# Nanobody variants against a bacterial plasmid stabilization protein

Target, plasmid stabilization protein: MGAYEVGFGSAAVEKNFAKELSRLDRCALLRIKEAIASLGDEPRPKGKKMKALRPPIRVFAFLAQYRIRVGDYRILYDVDDEHRRVVLLALRRRSEKTYR

Starting nanobody: QVQLQESGGGLVQAGGSLRLSCTTSGFTFLINALSWFRQAPGEEREFVGAIAPASGRTDYADSVKGRFTISRDNAKNTFYLQMNSLKTEDTAVYYCAARSRFFGKPNDESAYAYWGQGTQVTVSS

Predicted structure:
Amino acid sequence: MGAYEVGFGSAAVEKNFAKELSRLDRCALLRIKEAIASLGDEPRPKGKKMKALRPPIRVFAFLAQYRIRVGDYRILYDVDDEHRRVVLLALRRRSEKTYR
Amino acid sequence: QVQLQESGGGLVQAGGSLRLSCTTSGFTFLINALSWFRQAPGEEREFVGAIAPASGRTDYADSVKGRFTISRDNAKNTFYLQMNSLKTEDTAVYYCAARSRFFGKPNDESAYAYWGQGTQVTVSS
């Protein structure tokens, strides 16, 4: 079980991520919790819910190389294989954009 | 947010044993390290030991190696500090701390964002 540690690279990222967690209802929170735990077991899950981001998305001083979809949300993150870490970067609602 | 509450402190004679508990609540799935620190009156707070929940890896201060053991009960969201062969110099307020940020060393106090209120351990001779 080569589990990856899951966590944050800075206080700013942690504070913002925790703020978004506190806005979730119970059902969404449980799904996000399960998704985060799964990333610790497999940081690059197979399937259509995972995407390698091109270009990466900037979050504070970091670049999110990946995202996974979880219901109405997406988790932006990076993977540090050398230290076996999943670096959580953002939790964002999947946007309903109006392009014009 | 994560909340921590220590319990199990008390008075014990030198050579005795005591088990401290740290109960966690809130967004506990974000914790990547849990540690124990202690502070004697007039002293700086010092690292006692830590456990990484994902790997189970532990680390201990030299002063407690072989005498103290950290363990966990995931079903109860609780971590323990088993203290054996207690000495009078182990007298202190013991704090449970948790972190969600990556830092180089488990003994880096500044890495821990979440702290309990402390439990007193007094070892009499």
């Amino acid at each position: 079980m080569g589990a990856y540690e899951v966590g944050f690279g800075s206080a700013a990222v942690e504070k913002n991520f925790a703020k978004e967690l506190s806005r979730l209802d119970r059902c969404a929170l449980l799904r996000i919790k399960e998704a985060i735990a799964s990333l610790g077991d497999e940081p690059r899950p197979k399937g259509k819910k995972m995407k390698a981001l091109r270009p990466p998305i900037r979050v504070f001083a970091f670049l999110a190389q990946y995202r996974i979809r979880v219901g109405d949300y997406r988790i932006l993150y990076d993977v540090d294989d050398e230290h076996r870490r999943v670096v959580l970067l953002a939790l964002r609602r999947r946007s309903e954009k109006t392009y014009r | 947010q994560v909340q921590l509450q220590e319990s199990g402190g008390g008075l014990v004679q030198a050579g005795g044993s005591l088990r401290l508990s740290c109960t966690t609540s809130g967004f506990t799935f974000l914790i990547n390290a849990l540690s124990w620190f202690r502070q004697a009156p007039g002293e700086e707070r010092e690292f006692v030991g830590a456990i990484a929940p994902a790997s189970g890896r532990t680390d201990y201060a030299d002063s407690v190696k072989g005498r103290f053991t950290i363990s966990r009960d995931n079903a109860k969201n609780t971590f323990y500090l088993q203290m054996n062969s207690l000495k009078t110099e182990d007298t202190a307020v013991y704090y449970c701390a948790a972190r969600s940020r990556f830092f180089g060393k488990p003994n880096d106090e500044s890495a821990y964002a979440y702290w309990g209120q402390g439990t007193q351990v007094t070892v009499s001779s």

All structures and binding outcomes here come from prediction, not measurement.

## CDR3 and CDR1 along target residues 5 to 14

The first trial changes the binder's CDR3 residue Phe102 to Pro (numbering is sequential along each chain) and is predicted to be severely damaging compared with the starting reference. Phe102 lies against target residues Glu5 to Phe8 and Arg85 to Val87, with a backbone hydrogen bond to Phe8. The variant cannot be placed reliably, perhaps because proline lacks both the aromatic ring and a backbone NH.

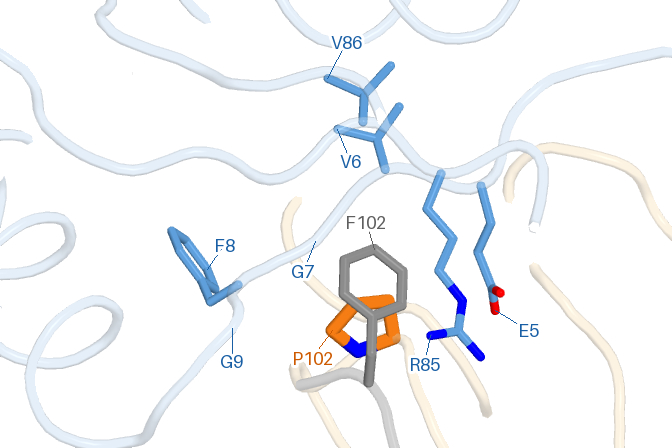
Phe102 to Pro near target Val6, Phe8 and Arg85, with the old side chain gray, the new one orange and target residues blue. Each close-up shows one of several predicted models, with close polar atoms joined by dashes; some don't hold up in repeat predictions, and the text doesn't count them.

Asn32 to His, in CDR1, is predicted to be damaging. Asn32 hydrogen-bonds to the backbone of target Val6, whereas histidine gives no dependable model of the complex. A small amide probably fits beside this strand better than a ring.

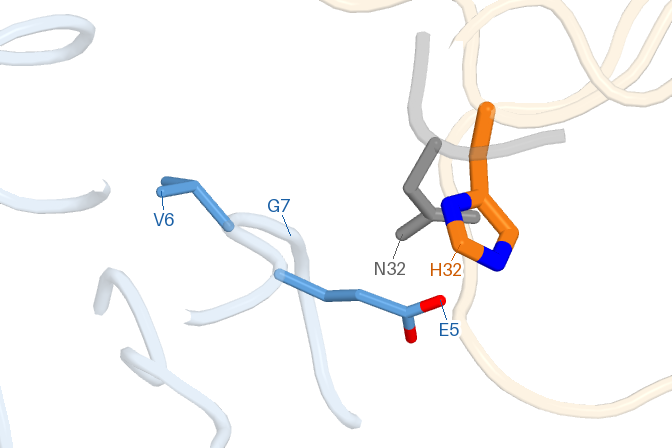
Asn32 to His beside target Glu5, Val6 and Gly7.

Ser100 to Thr, in CDR3, is predicted to be advantageous and becomes the reference. The residue keeps its backbone bond to target Phe8 and trades packing there for a hydrogen bond to target Glu14. A branched side chain may hold the hydroxyl in a useful orientation. Elsewhere, binder Ala54 and Ser55 gain backbone hydrogen bonds to target Glu5.

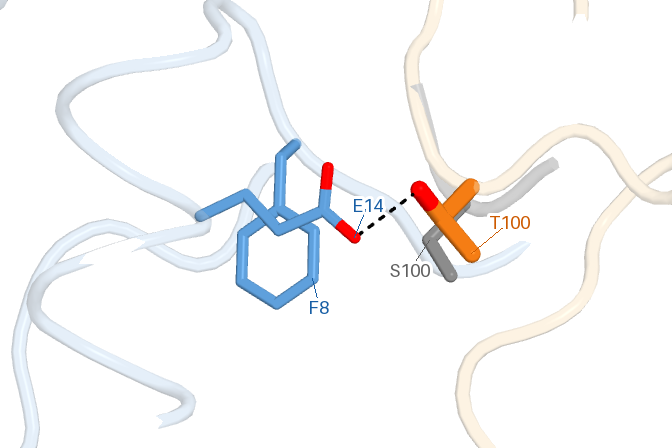
Ser100 to Thr with target Phe8 and Glu14.

Changing Thr100 to Ile is predicted to be strongly damaging. Isoleucine keeps the backbone bond and touches target Phe8 and Glu14, but cannot hydrogen-bond to the glutamate. Putting hydrocarbon in place of a hydroxyl beside that charge is the likely cost.

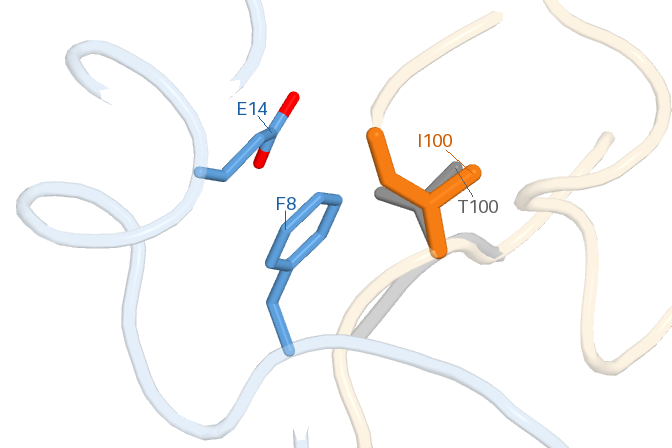
Thr100 to Ile with target Phe8 and Glu14.

Further along CDR3, Lys105 to Arg is predicted to be tolerated, with essentially no change. Neither side chain makes lasting contact with the target, and the reference keeps lysine.

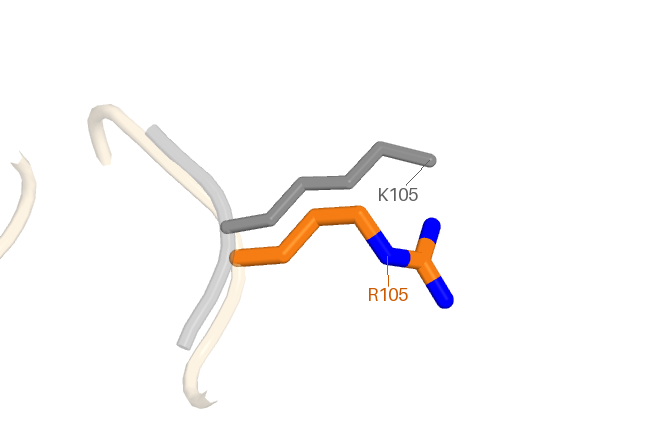
Lys105 to Arg, with no target residue close enough to draw.

For Asn32 to Tyr, the predicted effect is severely damaging. The ring rests against target Glu5, but the bond to the Val6 backbone disappears, as do the contacts of binder Ala54 and Ser55 with Glu5. Like histidine, tyrosine seems too bulky to stand in for the amide.

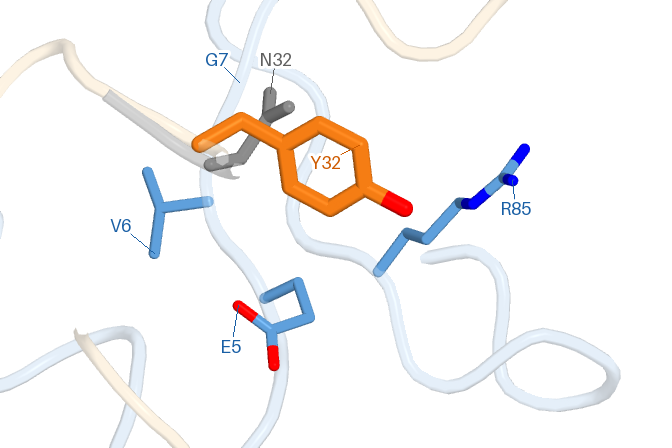
Asn32 to Tyr near target Glu5, Val6 and Arg85.

Phe102 to Val is predicted to be highly damaging. Where phenylalanine reaches across two target strands, valine yields no trustworthy bound arrangement. Valine has a backbone NH, so that group alone appears insufficient without the large ring.

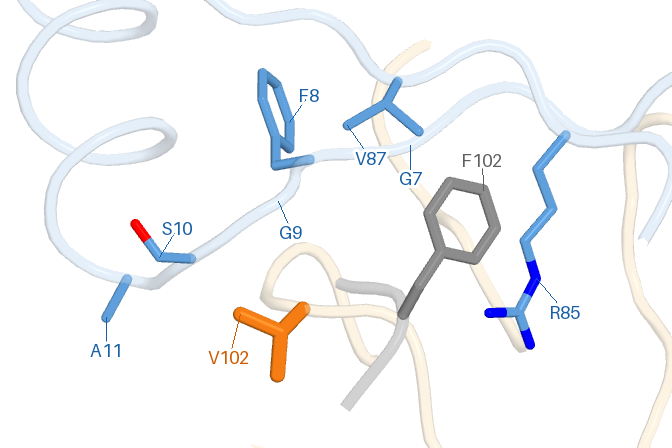
Phe102 to Val near target Phe8, Arg85 and Val87.

Next door, Arg101 to Phe is predicted to be strongly damaging. Arginine lies along target Phe8, Ser10 and Ala11 and forms a salt bridge with Glu14. Phenylalanine cannot pair with that charge, a plausible cause, though the model is too uncertain to assign new contacts.

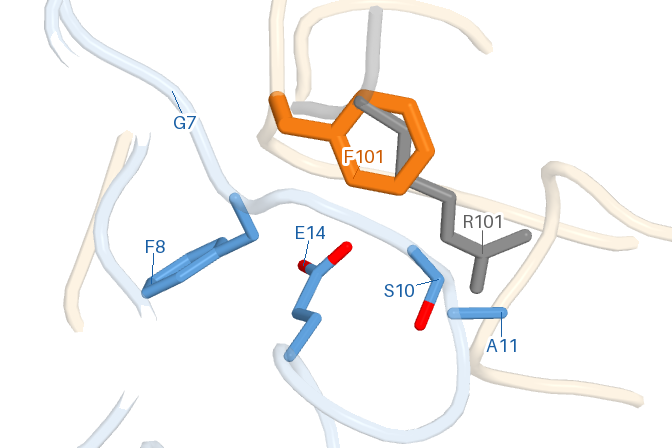
Arg101 to Phe near target Phe8, Ala11 and Glu14.

A trial of Arg101 to Tyr is predicted to be damaging. Tyrosine preserves the packing against target Phe8, Ser10 and Ala11 but loses the salt bridge. This suggests that covering the surface is only part of arginine's contribution.

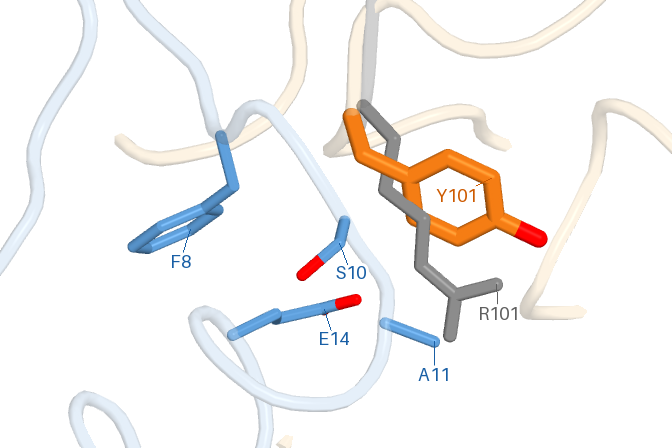
Arg101 to Tyr with target Phe8, Ser10, Ala11 and Glu14.

## CDR2 and CDR3 around target Glu5 and Phe8

In CDR2, Pro53 to Val is predicted to be advantageous and joins Thr100 in the reference. Proline only grazes target Glu5, and valine has no persistent contact. Binder Phe27 and Phe103 gain contacts with target Ser22 and Ser10 respectively, while binder Ala54 and Ser55 lose their hydrogen bonds to Glu5. These mixed changes do not clearly explain the gain.

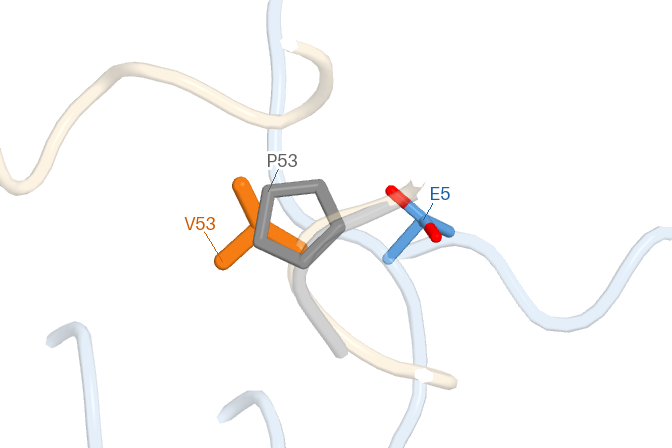
Pro53 to Val near target Glu5.

Thr100 to Ala is predicted to be severely damaging. Alanine retains the backbone bond to target Phe8 and packs against it, but the hydrogen bond to Glu14 is gone. As with isoleucine, the missing hydroxyl probably contributes.

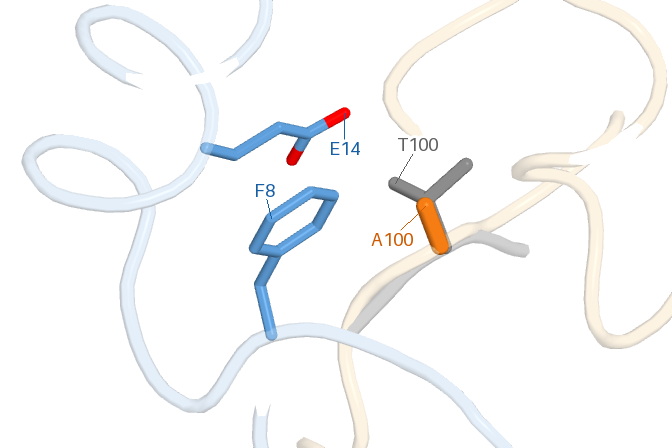
Thr100 to Ala with target Phe8 and Glu14.

The mutation Phe102 to Asp is predicted to be damaging. The backbone bond to target Phe8 survives, but the residue's packing on both strands is lost, and binder Phe103 shifts from target Gly9 and Ser10 to Glu5 and Val6. That neighbor may partly make up for the missing ring.

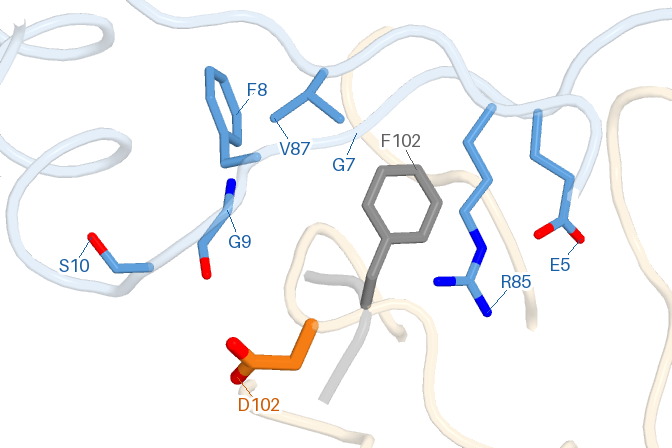
Phe102 to Asp near target Glu5, Phe8, Arg85 and Val87.

Ala52 to Arg, in CDR2, is predicted to be advantageous and is carried into the reference. Alanine scarcely reaches target Glu5, whereas the long, positively charged arginine forms a salt bridge with it. This pairing seems to outweigh the loss of binder Phe103's contacts with target Gly9 and Ser10.

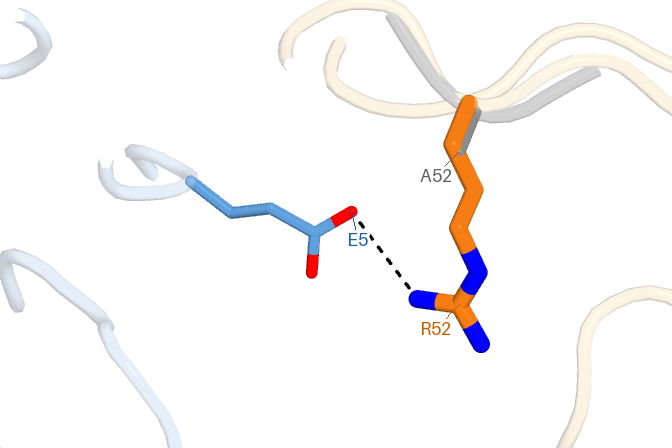
Ala52 to Arg near target Glu5.

Repeated on this reference, Arg101 to Phe is predicted to be damaging. This time the ring can be placed, against target Phe8, Ser10 and Ala11. It loses arginine's packing and salt bridge with Glu14, again pointing to the value of a positive charge here.

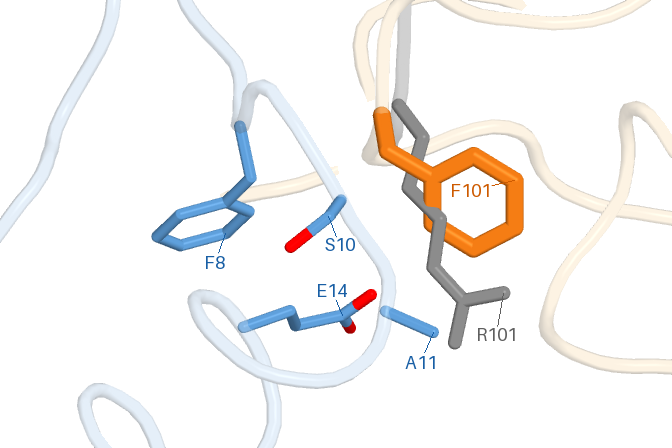
Arg101 to Phe with target Phe8, Ser10, Ala11 and Glu14.

Ser110 to Glu, in CDR3, is predicted to be tolerated, leaving the design about level. Neither residue engages the target steadily, so the added charge has no evident partner there. Serine stays.

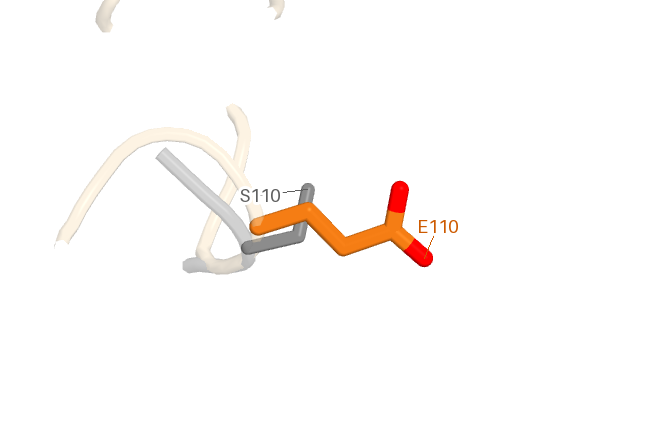
Ser110 to Glu, with no target residue close enough to draw.

## CDR1 and CDR3 against the target helices

In CDR1, Phe29 to Tyr is predicted to be strongly damaging. Phenylalanine sits among target Leu21, Leu29, Lys33 and Ile36. Tyrosine keeps the other contacts but loses target Leu29, as does binder Phe27. The added hydroxyl probably suits this largely hydrophobic patch poorly.

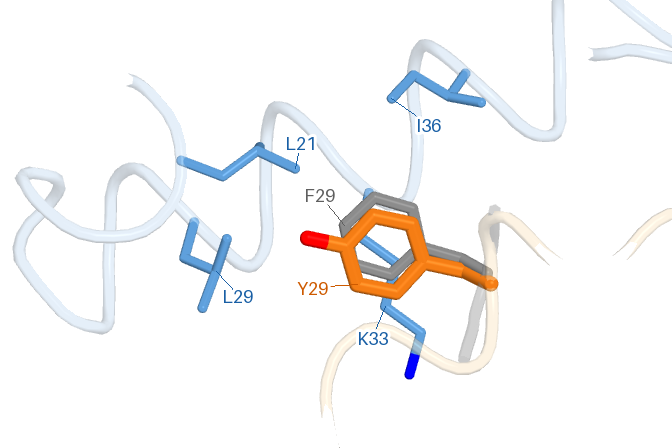
Phe29 to Tyr among target Leu21, Leu29, Lys33 and Ile36.

The neighboring mutation, Leu30 to Tyr, is predicted to be damaging. Both side chains touch target Phe8 and Leu21, so the contacts do not explain the difference. The larger, more polar ring may simply fit less well.

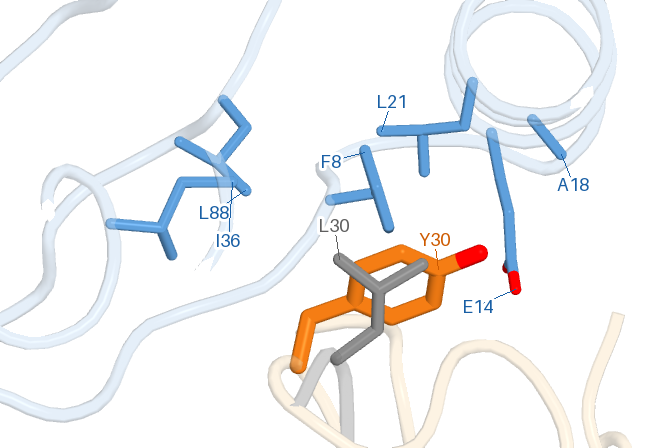
Leu30 to Tyr near target Phe8, Ala18 and Leu21.

Returning Thr100 to Ser is predicted to be highly damaging. Serine keeps both the backbone bond to target Phe8 and the hydrogen bond to Glu14, and adds packing on Phe8, while binder Tyr114 loses its packing on Glu14. The hydrogen bond alone therefore seems insufficient, and threonine's methyl group may help organize the site.

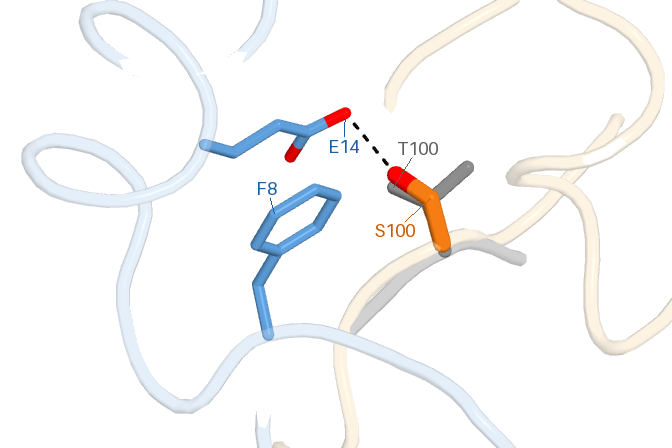
Thr100 to Ser with target Phe8 and Glu14.

## The whole interface

The best design combines Ala52 to Arg, Pro53 to Val and Ser100 to Thr, which together are predicted to be strongly advantageous over the start.

Final nanobody: QVQLQESGGGLVQAGGSLRLSCTTSGFTFLINALSWFRQAPGEEREFVGAIRVASGRTDYADSVKGRFTISRDNAKNTFYLQMNSLKTEDTAVYYCAARTRFFGKPNDESAYAYWGQGTQVTVSS

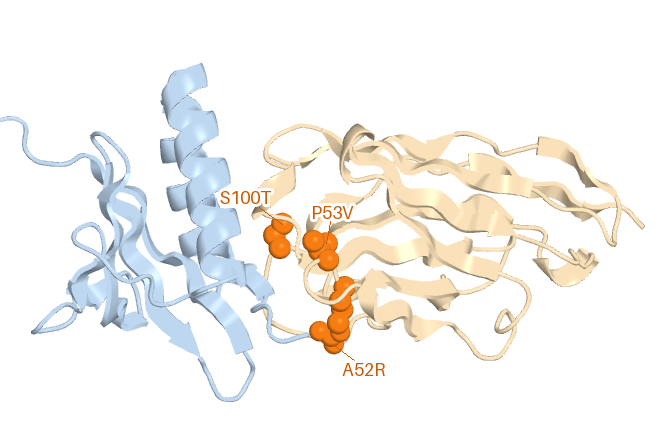
The final complex, with the target pale blue, the binder pale orange and side chains that differ from the start as orange spheres.

The predictions favor a binder whose CDR3 backbone bonds to target Phe8 from positions 100 and 102, with a phenylalanine at 102 spanning the two target strands. Around target Glu14, they favor the small, branched, hydroxyl-bearing Thr100 and the positively charged Arg101, with binder Tyr114 adding a hydrogen bond. Target Glu5 is met by salt bridges from binder Arg52 and Arg99, and valine is preferred to proline at binder position 53 despite making no steady contact.

In CDR1, the favored design covers the target's helical patch with hydrophobic Phe27, Phe29 and Leu30, and uses the compact amide of Asn32 to reach the target Val6 backbone. The predictions argue against tyrosine at binder positions 29 or 30, rings at 32, serine, alanine or isoleucine at 100, uncharged aromatics at 101, and loss of the aromatic ring at 102. The mutations tried at 105 and 110, away from the target, make little predicted difference.